# Recognition of a YpoC-like domain by a minibinder

The surface covered by this 74-residue minibinder lay across helices and loops of a YpoC-like domain-containing protein from Macrococcus, where aromatic and methionine side chains sat among polar and charged ones. The binder met it mainly with its second and third helices. All structures and effects on binding were computed with a model, not measured.

Target sequence: MQAEEWFSMKETELDKLADSKHLHQEEGVQLIAEYRIALLEMMFEINDRRTVNLSELSELEYKPLNVVERVDYFSQNKFHFMRYQQMKTMRQELKKLKAVMEIRKKRKI

Starting binder: SVEDLSKEEALSLVDEFYAAGLRLRERHAGDPYDVEDIDDFLAYLRKSRRFIAKHGKGASVIINARAVLKLYSR

Predicted complex (target, then binder):
């Protein structure tokens, strides 16, 4: 399954839970945890790093604006809409960064 | 589009969103779950205002704020 399809499926599930105010319940807590892990793995993979290491965030070549503060926020145990929404917008930024990385990679070859 | 906003336009929108957030907080005052989320949102806007003023980048803030306000306006 491509990463875009995985994120789209999880966002559909999470959006339903947000609309019904169920994000803080067991299903929402688990889905948010999976989404956060996948988001961070995508960020590090774009930078050719196998392992997520949060101490390396400021060193990444392809990173979202204000990444350290934003990751710190959505890494807190807060299970309401604001936390989930911030992760969704970071995913869109990562899609753009991945496209930039792929363009630069092709030019070097 | 949101990515084409000037610094001044982004700051003006954030101020409008903050005022709207305060009104929604009052409307939702009977629901502690909603109040906690709206208080996080208001704090996020205060921090984001400083970031936008310093760096001029506000697109994700505007997108996030519109989503939060849409949810709590229903």
């Amino acid at each position: 399954m491509q990463a875009e399809e995985w994120f789209s499926m999880k966002e559909t599930e999470l959006d339903k839970l947000a609309d019904s105010k169920h994000l803080h319940q067991e299903e929402g807590v688990q889905l948010i945890a999976e989404y956060r892990i996948a988001l961070l793995e995508m960020m590090f993979e774009i930078n050719d790093r196998r392992t997520v290491n949060l101490s390396e965030l400021s060193e990444l070549e392809y990173k979202p604006l204000n990444v350290v503060e934003r990751v710190d926020y959505f890494s807190q145990n807060k299970f309401h809409f604001m936390r989930y929404q911030q992760m969704k917008t970071m995913r869109q930024e990562l899609k753009k960064l991945k496209a930039v990385m792929e363009i630069r990679k092709k030019r070097k070859i | 589009s949101v990515e084409d906003l000037s610094k001044e336009e982004a700051l003006s929108l954030v101020d409008e969103f903050y005022a709207a957030g305060l009104r929604l907080r009052e409307r939702h005052a009977g629901d502690p779950y909603d109040v906690e989320d709206i208080d996080d949102f208001l704090a996020y806007l205060r921090k984001s205002r400083r970031f936008i003023a310093k760096h001029g980048k506000g697109a994700s803030v505007i997108i996030n704020a519109r989503a939060v306000l849409k949810l709590y306006s229903r």

Each step mutated the working design, meaning the best binder so far, and only predicted improvements were carried forward.

## 1. Glu3→Ala

Glu3, in a binder loop, formed a salt bridge with target Lys96. Its replacement was predicted to be neutral. Ala3 made no lasting contact, suggesting that the bridge contributed little.

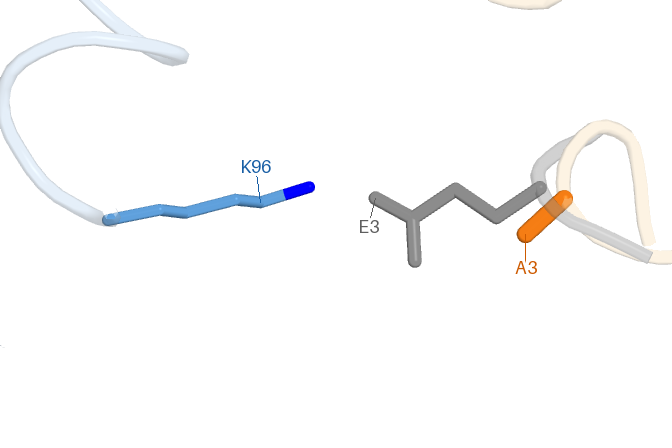
Glu3→Ala near target Lys96, with the old side chain gray, the new one orange and target residues blue. Only one of the repeated predictions is pictured each time, with dashes for its possible hydrogen bonds; the description keeps to bonds found in a majority of the models.

## 2. Glu36→Tyr + Tyr44→Lys

In helix 2, Glu36 rested against target His80, and Tyr44 against target Met82 and Gln86. The double mutant was expected to be a much weaker binder. It could not be placed reliably on the target. A charge beside Met82 may have been costly, but neither mutation was tested alone.

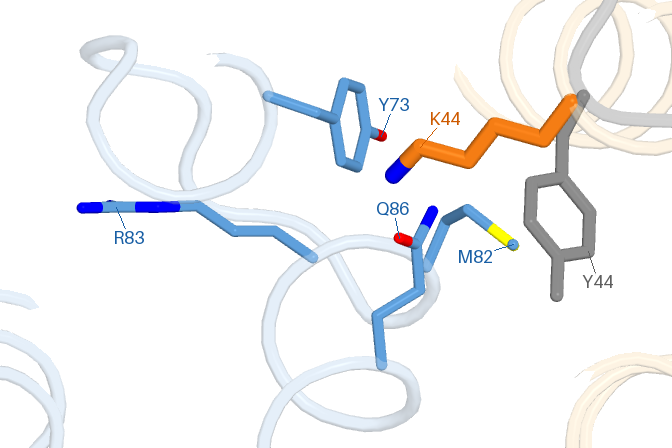
Tyr44→Lys, overlaid on the earlier design's pose, with target Tyr73, Met82, Arg83 and Gln86.

## 3. Tyr44→Ile

Tyr44, the neighbour of target Met82 and Gln86, was next changed alone. The prediction was deleterious. Ile44 touched target Tyr73 and Met82, while polar contacts from binder Asp37, Asp40 and Asn64 were lost. The shorter, branched side chain probably filled this space less well.

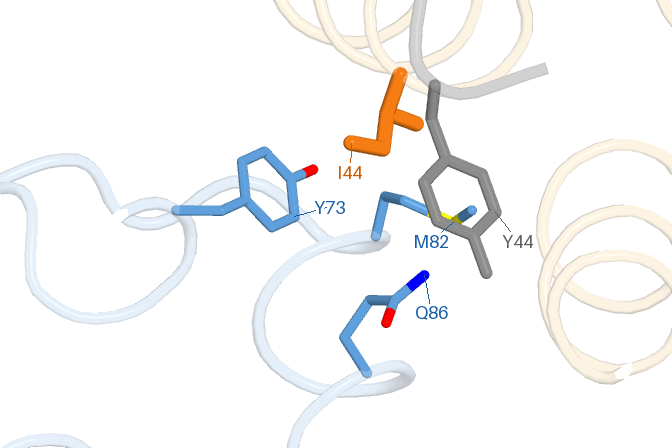
Tyr44→Ile with target Tyr73, Met82 and Gln86.

## 4. Lys57→Leu

Lys57 reached from a binder loop to target Leu65. Leucine left predicted binding about the same. It had no stable partner, although new contacts from binder Asp40 and Ser60 may have compensated.

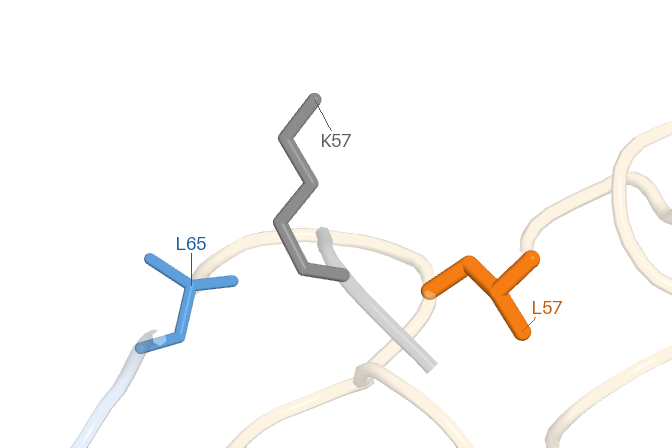
Lys57→Leu beside target Leu65.

## 5. Tyr44→Phe + Arg74→Ala

Tyr44 lay against target Met82 and Gln86, and the binder's terminal Arg74 paired with target Asp19. Together the mutations were predicted to be strongly deleterious. Phe44 kept both neighbours, but the salt bridge disappeared, as did a hydrogen bond from binder Asp37 to the target backbone. Either mutation could have been responsible.

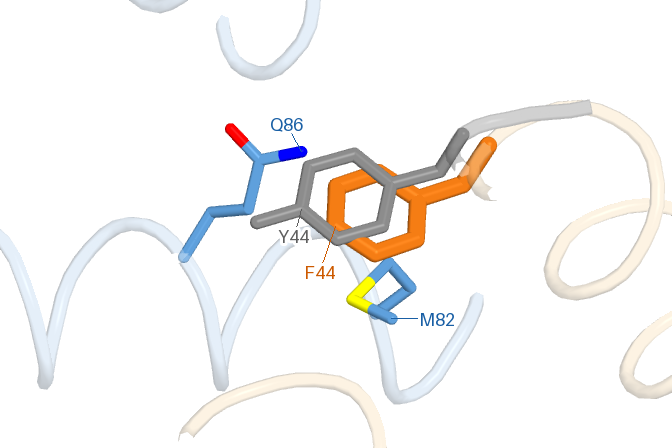
Tyr44→Phe with target Met82 and Gln86.

## 6. Phe41→Lys

Phe41 in helix 2 leaned on target Met82. With lysine there, a far weaker binder was expected. No dependable binding arrangement emerged, plausibly because a charged group could not replace a nonpolar ring against methionine.

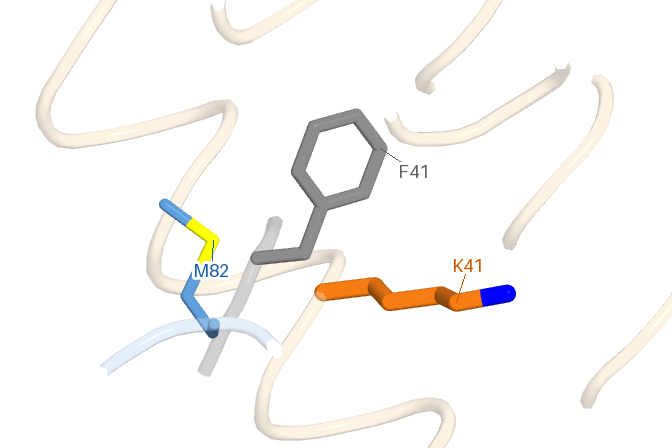
Phe41→Lys, overlaid on the earlier design's pose, beside target Met82.

## 7. Tyr44→Met + Ile63→Thr

Tyr44 contacted target Met82 and Gln86, while Ile63 in helix 3 met target Thr89. This pair was predicted to be deleterious. Met44 settled against target Tyr73 and Met82, and Thr63 only grazed target Gln85 and Thr89. Poorer packing at either position could explain the result.

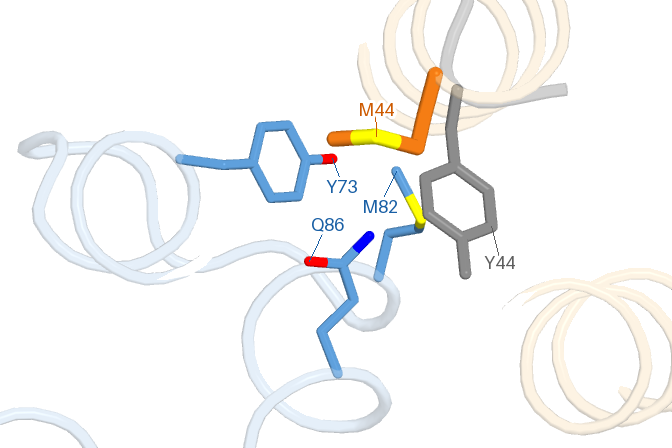
Tyr44→Met with target Tyr73, Met82 and Gln86.

## 8. Tyr33→Phe

Tyr33 in helix 2 touched target His24 and His80 and hydrogen-bonded to the backbone of target Phe79. Removing its hydroxyl was computed to be neutral. Phe33 retained only the His24 contact, so the hydrogen bond appeared dispensable.

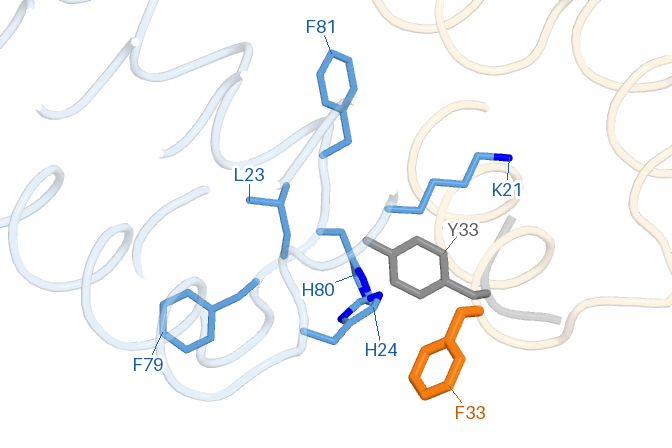
Tyr33→Phe among target residues including His24, Phe79 and His80.

## 9. Ile63→Ser

Ile63 offered a nonpolar surface to target Thr89. The serine variant was expected to be a weaker binder. Ser63 merely brushed target Gln85, and binder Asn64 also lost its packing against Thr89. As step 7 had hinted, a small polar residue seemed a poor substitute here.

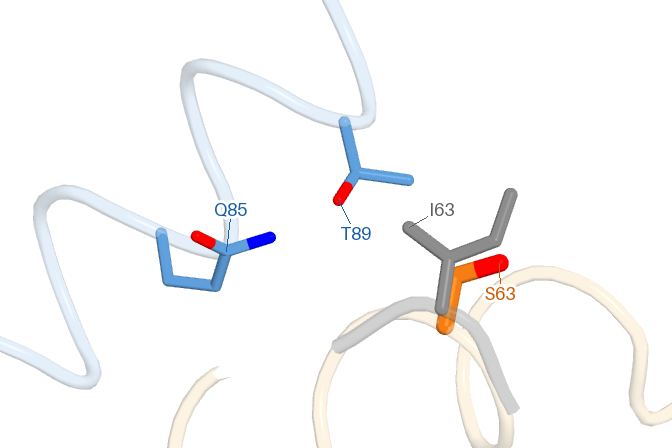
Ile63→Ser with target Gln85 and Thr89.

## 10. Ile63→Asn + Ala67→Val

Along helix 3, Ile63 adjoined target Thr89, and Ala67 fitted against target Phe81 and Gln85. The predicted effect was severely deleterious, and the binder's position became uncertain. Polarity at position 63, crowding at position 67, or both may have contributed.

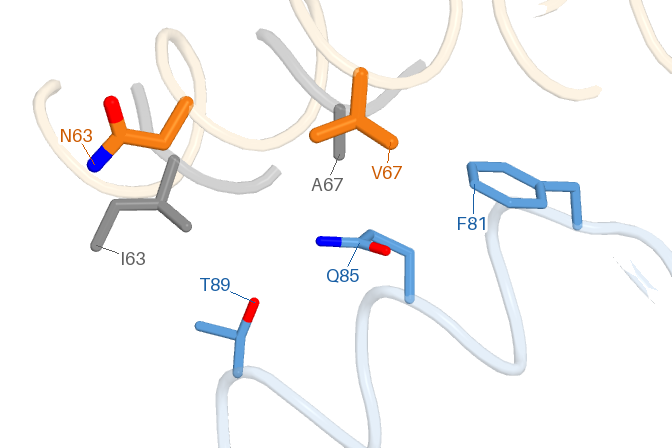
Ile63→Asn + Ala67→Val with target Phe81, Gln85 and Thr89.

## 11. Asp37→Ser

Asp37 in helix 2 touched target His80 and Phe81 and hydrogen-bonded to the backbone of target Phe81 and Met82. Serine was predicted to be neutral, although it made only glancing contact with target Phe79. New packing by binder Phe51 and Val68 perhaps offset the loss.

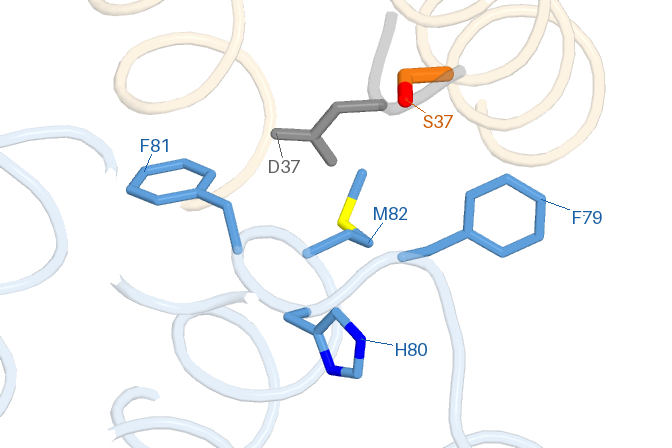
Asp37→Ser with target Phe79, His80, Phe81 and Met82.

## 12. Arg74→Tyr

The binder's Arg74 formed a salt bridge with target Asp19. Tyrosine was expected to give a weaker binder. It found no steady partner, suggesting that this charge pair mattered in the starting design, consistent with step 5.

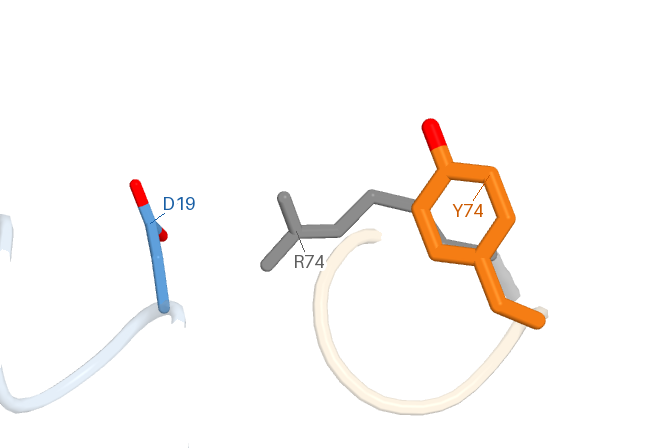
Arg74→Tyr near target Asp19.

## 13. Tyr33→Glu + Asn64→Asp

Tyr33 contacted target His24, Phe79 and His80. Asn64 in helix 3 lay among target Gln85, Gln86 and Thr89, hydrogen-bonding to Gln85 and Thr89. The combination was predicted to be beneficial and became the working design.

Asp64 kept those hydrogen bonds and also reached target Met82, whereas Glu33 scarcely touched His24. Helix 2 changed partners: binder Glu36 and Asp37 left target His80, and binder Asp37, Asp40 and Phe41 engaged target Phe79. This rearrangement may have helped, but the step did not separate the two mutations.

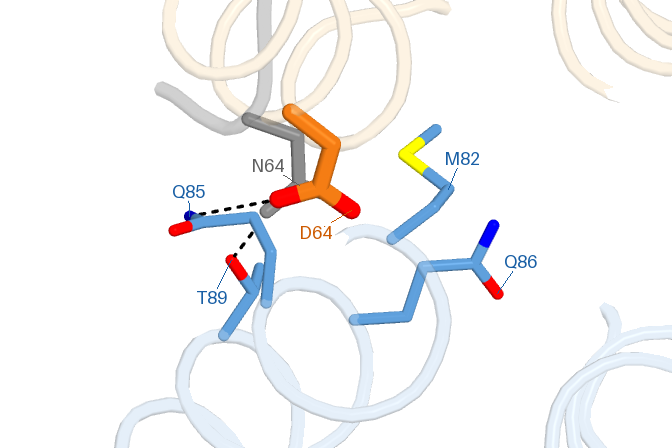
Asn64→Asp with target Met82, Gln85, Gln86 and Thr89.

## 14. Leu71→Met

Leu71 in helix 3 now touched target Lys21 and Phe81. The methionine variant was expected to be a stronger binder and was carried forward. Met71 lay against target Phe79 and Phe81, where its flexible, polarizable side chain probably adapted well to the rings.

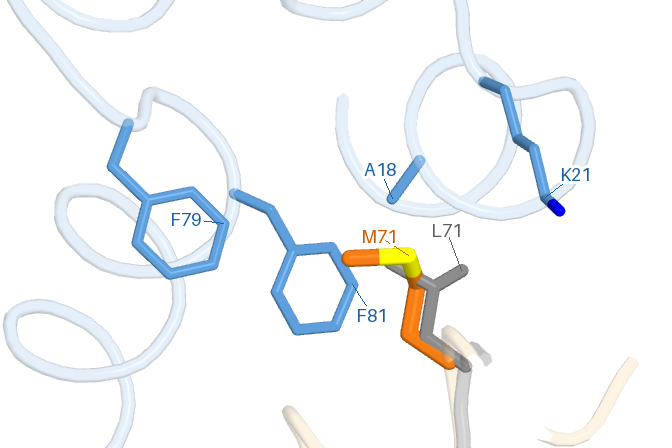
Leu71→Met with target Ala18, Lys21, Phe79 and Phe81.

## 15. Asp37→Tyr + Met71→Tyr

Both Asp37 and Met71 contacted target Phe79, and Met71 also met target Phe81. Two tyrosines were predicted to be deleterious. Tyr37 stayed on Phe79, but Tyr71 left it, touching target Ala18, Lys21 and Phe81. Binder Asp40 also lost its salt bridge to target Lys78. Added bulk at either site may have disturbed the fit.

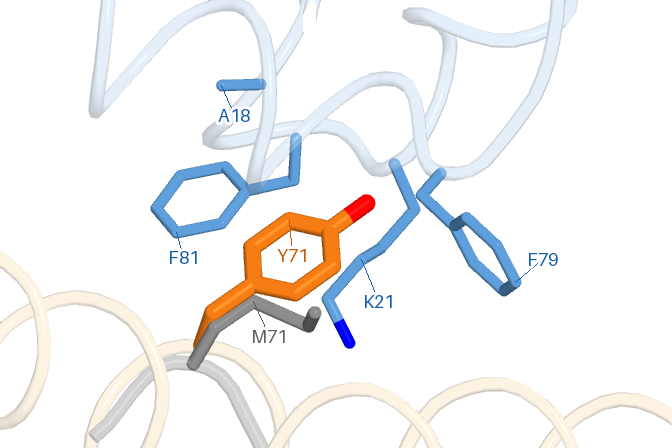
Met71→Tyr with target Ala18, Lys21, Phe79 and Phe81.

## 16. Asp64→Asn

Asp64 sat against target Met82, Gln85 and Gln86, with hydrogen bonds to target Gln85 and Thr89. Restoring asparagine gave a weaker predicted binder, supporting a role for aspartate in step 13. Asn64 kept both bonding partners but lost Met82. A carboxylate may accept stronger hydrogen bonds than an amide.

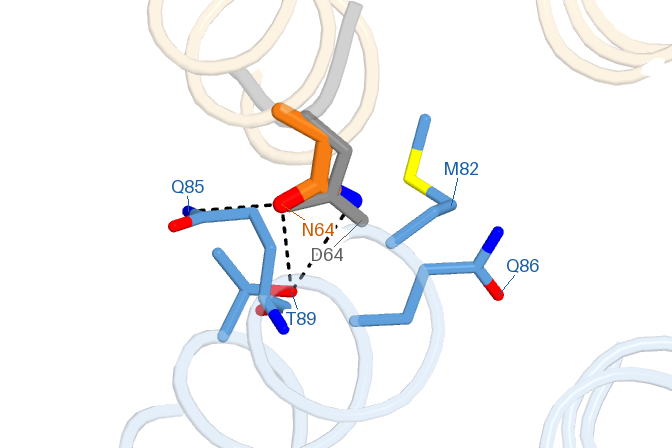
Asp64→Asn with target Met82, Gln85, Gln86 and Thr89.

## 17. Tyr44→Phe + Asp64→Asn

In the working design, Tyr44 touched target Tyr73 and Met82, and Asp64 bonded to target Gln85 and Thr89. Changing both was predicted to be strongly deleterious. Asn64 retained the bonds, while Phe44 kept only Met82. The larger loss than in step 16 suggested that the tyrosine hydroxyl mattered, although no hydrogen bond to the target explained why.

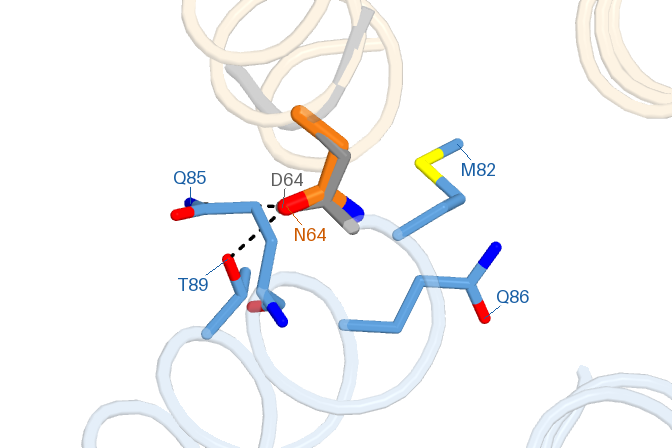
Asp64→Asn in the double mutant, with target Met82, Gln85, Gln86 and Thr89.

## 18. Ser60→Tyr

Ser60 in helix 3 only skimmed target Arg70, Thr89 and Glu93. Tyrosine was predicted to be beneficial and was retained. It lay against target Leu65, Asn66 and Arg70 and hydrogen-bonded to Asn66, apparently covering surface beyond serine's reach. Elsewhere, binder Asp40 switched its salt bridge from target Lys78 to Arg83.

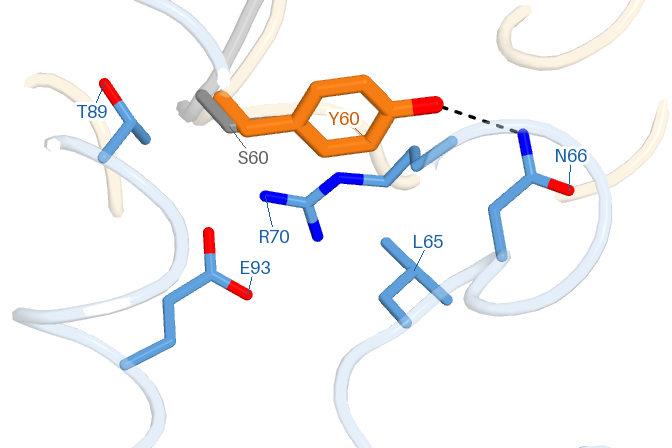
Ser60→Tyr with target Leu65, Asn66, Arg70, Thr89 and Glu93.

## The resulting interface

The best design carried Tyr33→Glu + Ser60→Tyr + Asn64→Asp + Leu71→Met. Its interface was confidently modelled, and it was expected to be a much stronger binder than the starting design.

Final binder: SVEDLSKEEALSLVDEFYAAGLRLRERHAGDPEDVEDIDDFLAYLRKSRRFIAKHGKGAYVIIDARAVLKMYSR

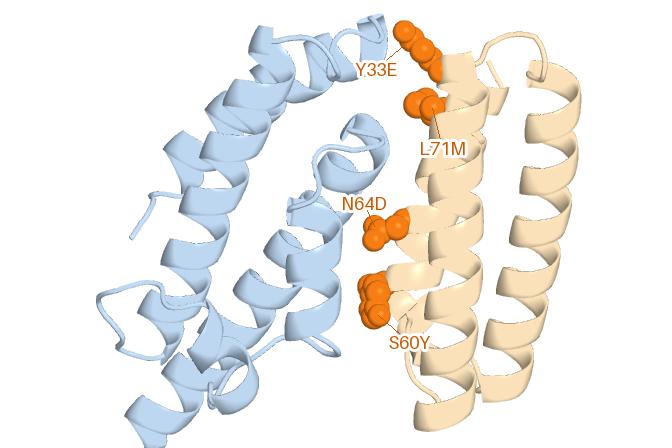
The final complex, with the target pale blue, the binder pale orange and the mutated side chains as orange spheres.

The predictions favored nonpolar cover for target Phe79, Phe81 and Met82, supplied by binder Phe41, Tyr44, Val68, Met71 and Tyr72. Tyrosine was preferred at position 44, and flexible methionine at 71. Beside this patch, they favored a carboxylate at binder position 64 to bond with target Gln85 and Thr89, and a large hydrogen-bonding aromatic at 60 to reach target Leu65, Asn66 and Arg70.

They argued against lysine at binder position 41, isoleucine at 44, serine at 63 and tyrosine at 74, although Ile63 and Arg74 were not among the final contacts. Extra bulk at 37, 67 or 71 was suspect, but was tested only in pairs. Positions 3, 33, 37 and 57 each tolerated a mutation that removed contacts in the starting design, so the predictions favored protecting the nonpolar patch and its neighbouring anchors over preserving every salt bridge and hydrogen bond.